Designing a minibinder against ApaG

This site on the bacterial protein ApaG poses a mixed chemical problem. Its strands expose greasy side chains, such as F85 and V87, among charged residues and backbone groups that need polar partners. A binder must cover the former without stranding the latter.

Target sequence: MSAGVRVEVHVKPEYAEVHSDPGNRRYLFIYHVSIYNAGTVSVQLLSRYWQISDADGRVEEVQGDGVVGQQPVIAAGQAFYYHSFCVLETPVGCMQGSYRMSRPDDGEVFDVPIAAFTLAVPGSLN

Starting binder: MSESEKILEELKELILKSLKENYAGNPELEEEAEEEFKEAFEKLMKAPKEEKDEKFKEVKELIKKYYQ

In silico complex, binder last:
Amino acid sequence: MSAGVRVEVHVKPEYAEVHSDPGNRRYLFIYHVSIYNAGTVSVQLLSRYWQISDADGRVEEVQGDGVVGQQPVIAAGQAFYYHSFCVLETPVGCMQGSYRMSRPDDGEVFDVPIAAFTLAVPGSLN
Amino acid sequence: MSESEKILEELKELILKSLKENYAGNPELEEEAEEEFKEAFEKLMKAPKEEKDEKFKEVKELIKKYYQ
């Protein structure tokens, strides 16, 4: 763990019923991301990686620079917020991944895990 | 307009609104993304029923590109 670095990632998914079409196997989820720098030095988000799985066992991977067109520098005690979308073909799925970040002051690179979370249409897990 | 086409129109509007919020700091990239999404949804809305799923994959690819 790099000195002075502590990054907390929180994700809140929601099912967008109005924009989904289950009859055509389209389940839209909006997920809200909070990246909080609880450390003492600035960090910069460089890239993201996601693994997205559904109830039929399909797995997709996503890799790319930044998030929503940005590579934010997040100062100590600050957070970066964004939202995104995921369309599943099943009413239940899962996302997990990581952000690759750096310490701008010395260029050290490190990964921050994004813990697995469930995407579910309300009531589908029971 | 069918119920499914109404849902697609609503989804397009949600994405366009989201682009203005998420990409506000980069207006050239925001405009580029808007044009790509508008074009993809236009093709999707015009496509015959049996081609809708294939055209929707193009929307999913744009979501991967600009969001995921």
């Amino acid at each position: 763990m790099s000195a002075g670095v502590r990054v907390e990632v929180h994700v809140k998914p929601e099912y967008a019923e109005v924009h989904s079409d289950p009859g055509n196997r389209r389940y839209l989820f909006i997920y809200h991301v909070s990246i909080y720098n609880a450390g003492t030095v600035s960090v910069q988000l460089l890239s993201r990686y996601w693994q997205i799985s559904d109830a039929d066992g399909r797995v997709e991977e996503v890799q790319g620079d930044g998030v929503v067109g940005q590579q934010p520098v997040i100062a100590a005690g600050q957070a970066f917020y964004y939202h995104s979308f995921c369309v599943l073909e099943t009413p239940v799925g899962c996302m997990q991944g990581s952000y690759r970040m750096s310490r701008p002051d010395d260029g050290e690179v490190f990964d921050v895990p994004i813990a697995a979370f469930t995407l579910a249409v309300p009531g589908s897990l029971n | 307009m069918s119920e499914s086409e109404k849902i697609l129109e609503e989804l397009k509007e949600l994405i366009l609104k989201s682009l203005k919020e998420n990409y506000a700091g980069n207006p050239e990239l925001e405009e580029e993304a808007e044009e790509e999404f508008k074009e993809a949804f236009e093709k999707l809305m015009k496509a015959p029923k049996e081609e809708k799923d294939e055209k929707f994959k193009e929307v999913k690819e744009l979501i991967k590109k600009y969001y995921q």

The 68-residue binder meets the target mainly through helices 1 and 3 and nearby loops. Every structure and outcome here comes from a prediction model, with nothing measured in an assay. Each trial substitutes binder residues in the baseline, the leading design at that point, and is judged against it.

1. Is K60Y a gain or a loss for predicted binding? Seemingly a loss. In helix 3, the binder's lysine forms a salt bridge with target E89. Tyrosine gives that up to hydrogen-bond with target E60 and lie against E60 and V87. A flexible positive charge may suit this acidic neighbourhood better than a neutral ring. The baseline stands.

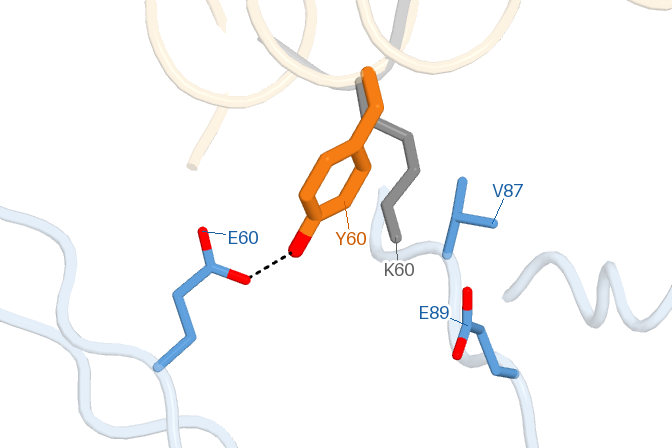
K60Y near target E60, V87 and E89, with the old side chain gray, the new one orange and target residues blue. These views use one predicted model apiece and draw its polar contacts as dashes; only those that persist from model to model count as bonds in the text.

2. Does E10K+I15L weaken predicted binding? No, it strengthens it. Both positions lie in helix 1. Glutamate 10 grazes target H19, and lysine only brushes V18 and H19, whereas leucine 15 settles against target F85, which isoleucine scarcely reaches. Binder Q68 gains a backbone hydrogen bond to target S84, while the binder's N22 loses a hydrogen bond to target H83 and its Y67 leaves target V68. Better coverage of F85 is a plausible cause, but neither substitution is tested alone. Both enter the baseline.

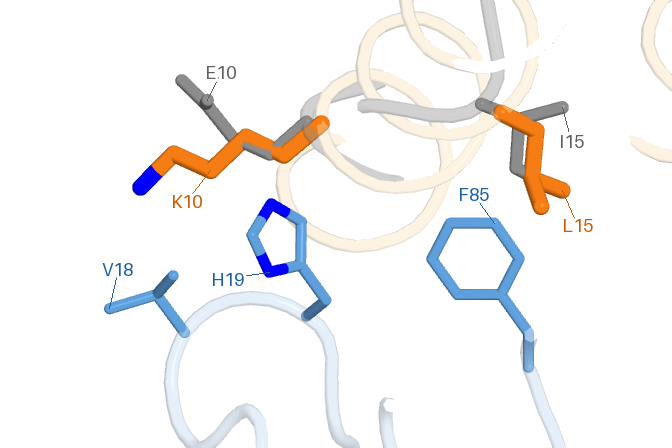
E10K+I15L with target V18, H19 and F85.

3. If the budget covers only variants predicted to improve binding, does F56D qualify? It doesn't; computed binding goes down. The helix 3 phenylalanine rests against target R26 and V87. Aspartate instead forms a salt bridge with R26, while binder D53 loses its own and other contacts shift. Moving an ion pair probably cannot repay the loss of a broad nonpolar surface, and F56 stays.

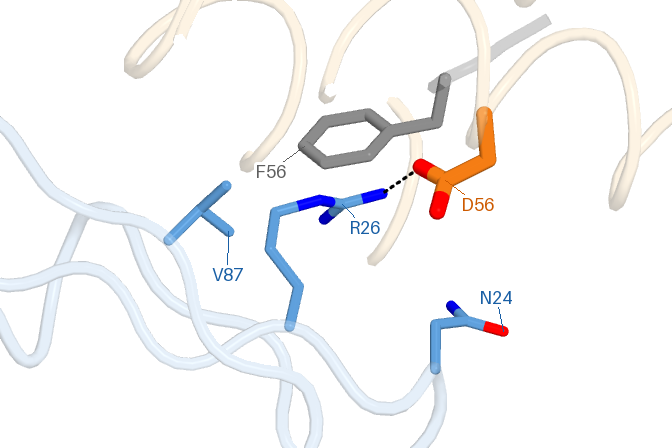
F56D with target N24, R26 and V87.

4. Should K10Y be considered a gain-of-binding variant? No, predicted binding is neutral. Tyrosine makes firmer contact with target V18 than the glancing lysine does, but this edge of helix 1 appears to contribute little. K10 remains.

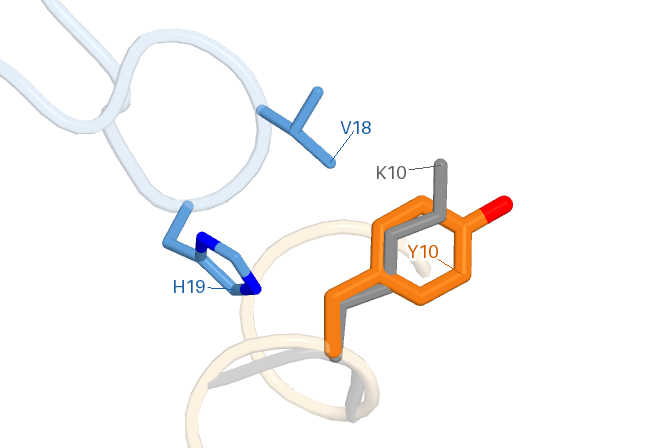
K10Y with target V18 and H19.

5. Would you call N22Q a gain or a loss? Seemingly a gain in predicted binding. At the end of helix 1, asparagine contacts target V68 and hydrogen-bonds to Q70 and the H83 backbone. Glutamine keeps all this, leans against H83 and adds a hydrogen bond to its side chain, while contacts at the binder's tail rearrange. The extra methylene probably lets the amide fit H83 more snugly. Q22 joins the baseline.

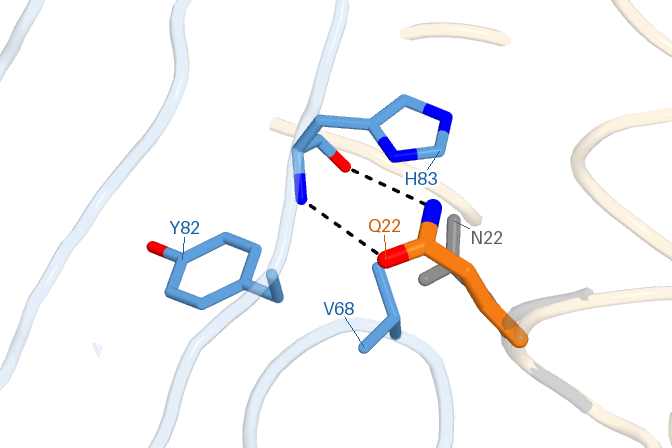
N22Q with target V68, Y82 and H83.

6. Does K65M+Y66V weaken predicted binding? Yes, severely. Late in helix 3, methionine keeps the lysine's backbone hydrogen bond to target R48. Tyrosine only skims target V68, and valine skims V68 and G69. Binder Y67 gains contact with target S84 as binder Q68 leaves target C86. These small changes do not explain the drop. Valine, a poor helix former, may unsettle the binder, but the substitutions cannot be separated. Neither is kept.

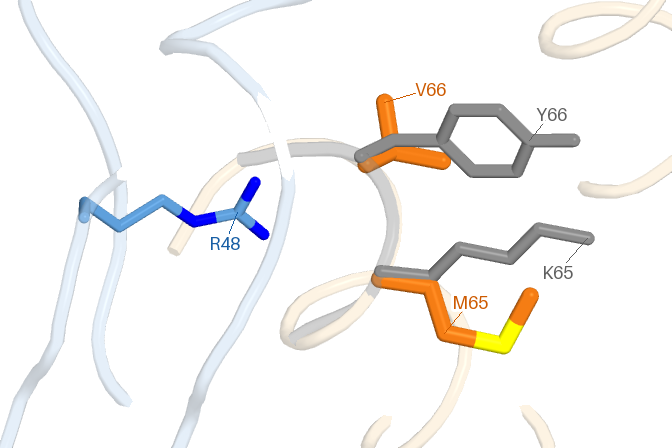
K65M+Y66V with target R48.

7. Does K52G qualify for a budget reserved for improvements? It doesn't; modelled binding is flat. The helix 3 lysine hardly reaches target R26, so its side chain probably offers little to lose. Glycine makes a backbone hydrogen bond to R26 without evident benefit, and the baseline is unchanged.

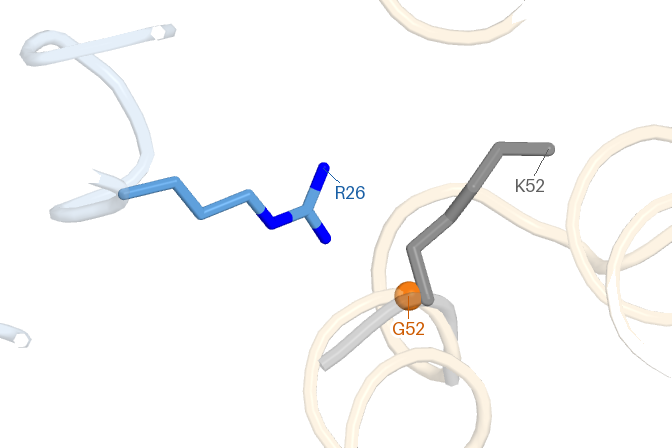
K52G with target R26.

8. Does S18G count as a gain-of-binding variant? No, it is predicted to be neutral. The helix 1 serine hydrogen-bonds to target H83 and touches H83 and F85. Glycine retains just a faint contact with H83, and binder Q22 loses its bond to that side chain too. These hydrogen bonds thus seem dispensable, suggesting that Q22 helps more through fit. S18 stays.

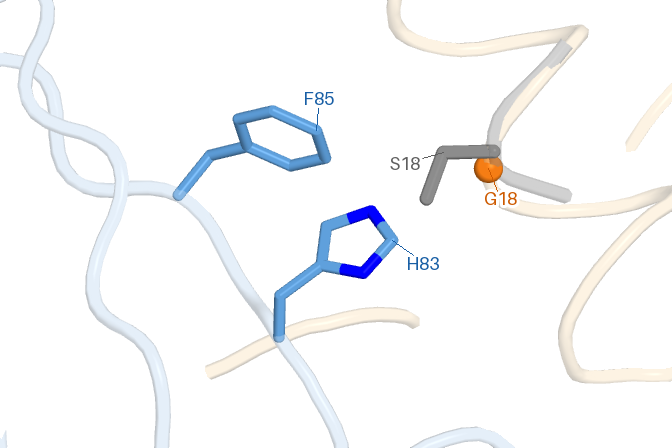
S18G with target H83 and F85.

9. In your view, is D53S a gain or a loss? Seemingly neither; the prediction is a wash. Replacing this helix 3 aspartate removes its salt bridge with target R26, and serine finds no lasting partner. Binder K60 switches from target E89 to target E60. The R26 bridge seems worth little, perhaps because water competes for it. The baseline keeps D53.

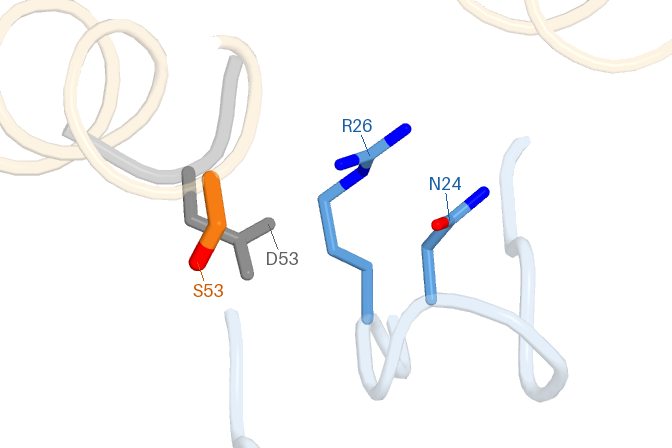
D53S with target N24 and R26.

10. Is Y23T+F56A expected to weaken binding? Yes, by a large margin. In the loop after helix 1, tyrosine covers target V68 and G69 and hydrogen-bonds to the G69 backbone, whereas threonine merely grazes V68. Alanine 56 abandons the phenylalanine's contacts with target R26 and V87. Binder L29 and I63 pick up target G69 and V87, respectively, apparently too little to replace the rings. The blame cannot be apportioned, and the pair is discarded.

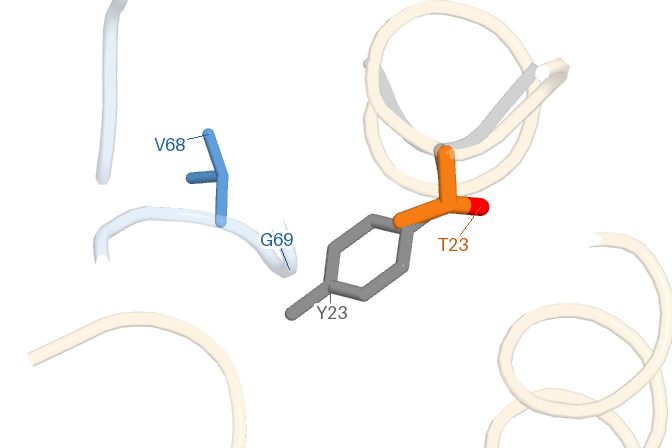
Y23T with target V68 and G69.

11. With funds only for improved binders, does Y23Q+Y66N make the cut? It doesn't; predicted binding falls sharply. Amides replace the loop tyrosine that covers target V68 and G69 and the helix 3 tyrosine that brushes V68. The model cannot place this variant reliably, so its contacts are unknown. Each position has now lost its ring in another badly scoring pair, which suggests a role for these aromatics without isolating either. Both tyrosines stay.

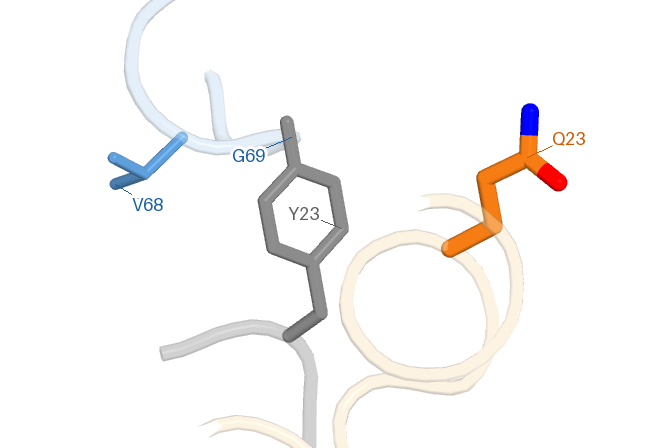
Y23Q with target V68 and G69, the variant laid onto the earlier design's pose.

12. Should Y67F be classed as gaining binding? No, computed binding is about the same. At the end of helix 3, phenylalanine preserves the tyrosine's backbone hydrogen bond to target S84 and its contact with F85, and also nestles against S84. The hydroxyl appears unnecessary, but the baseline retains Y67.

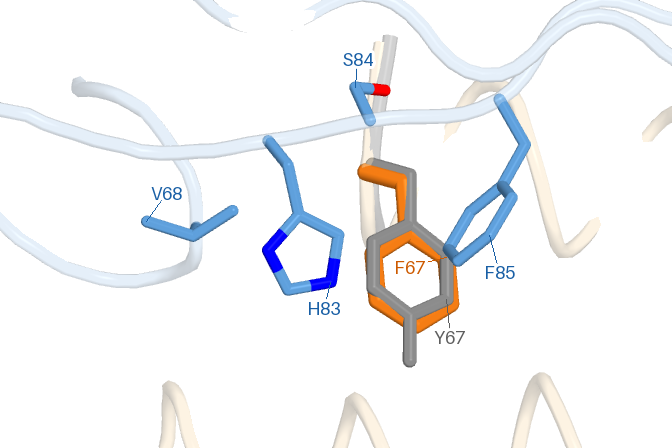
Y67F with target V68, H83, S84 and F85.

13. Which way does Y66F move predicted binding? Seemingly neither way. Like tyrosine, phenylalanine only skims target V68, and it also brushes R48. Binder N26 gains a hydrogen bond to the target's G69 backbone. Tolerance of another ring, set beside the losses involving valine and asparagine, would fit a role in supporting the binder's own structure. Y66 remains.

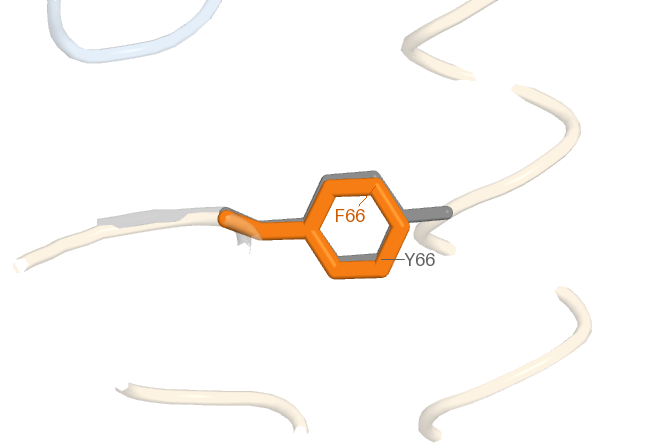
Y66F, with no target residue close enough to be drawn.

14. Does L14I weaken binding? No, modelled binding looks unaffected. Both isomers sit against target H19 and F85 from helix 1, so nonpolar bulk seems to matter more here than branching. The baseline keeps leucine.

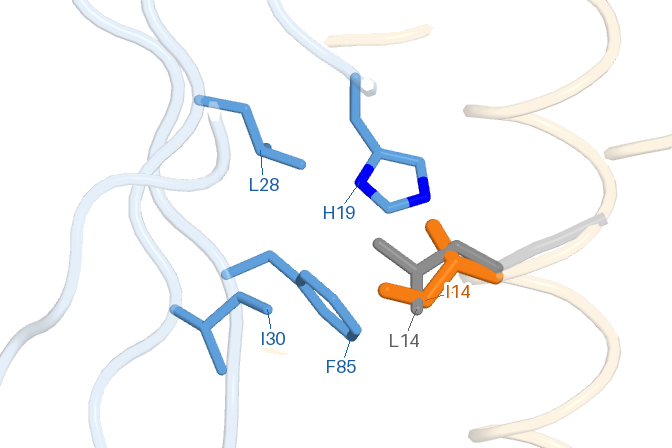
L14I with target H19, L28, I30 and F85.

15. Does Q68I earn a place in a budget for improvements only? It doesn't; predicted binding is level. This terminal residue hydrogen-bonds through its backbone to target R48, W50 and S84 in either form. Isoleucine keeps the glutamine's contacts with target V62 and C86 and trades F85 for W50 and I52. The shared backbone bonds may matter more than the side chain. Q68 is retained.

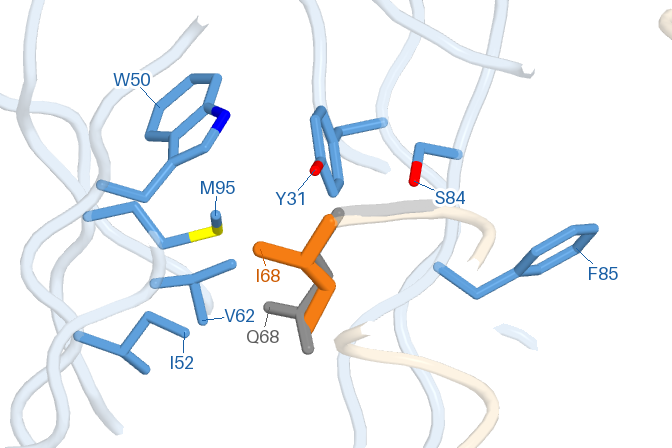
Q68I with target Y31, W50, I52, V62, S84, F85 and M95.

16. Should L11M+E21Q be considered a gain-of-binding variant? No, the prediction is neutral. In helix 1, leucine's firm contact with target L28 gives way to methionine's light touch on L28 and H19. Glutamate and glutamine at 21 both just reach target H83, and binder I7 adds contact with target S20. These modest shifts appear to matter little, and neither substitution is adopted.

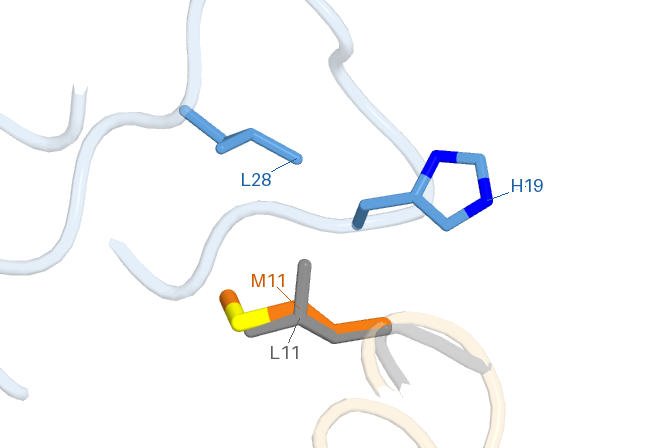
L11M with target H19 and L28.

The best design overall is the starting binder with E10K+I15L+N22Q. It is predicted to bind better than the start, with a confidently modelled interface.

Final binder: MSESEKILEKLKELLLKSLKEQYAGNPELEEEAEEEFKEAFEKLMKAPKEEKDEKFKEVKELIKKYYQ

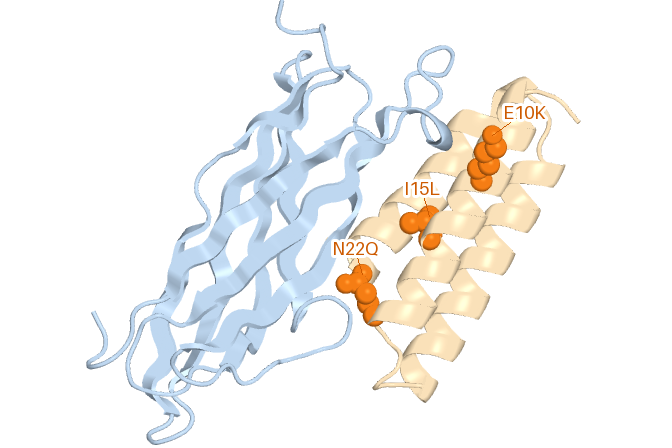
The whole final complex, with the target pale blue, the binder pale orange and side chains that differ from the start as orange spheres.

For this target, the predictions favor nonpolar coverage around F85, supplied by binder L14, L15, I63 and an aromatic residue at 67. They favor glutamine over asparagine at binder 22, beside target H83, and a ring at binder 56, against target R26 and V87. Lysine is preferred to tyrosine at binder 60, near the target's acidic residues. The binder's terminal backbone bonds to target R48, W50 and S84 look worth preserving, with either glutamine or isoleucine at 68.

The predictions also favor keeping binder Y23 over target V68 and G69, and an aromatic at binder 66, although the losses at both positions come only from paired substitutions. Binder positions 10, 18, 52 and 53 tolerate the changes tried. The main thing to avoid is exchanging the binder's rings for small or polar side chains, even when a new salt bridge forms in return.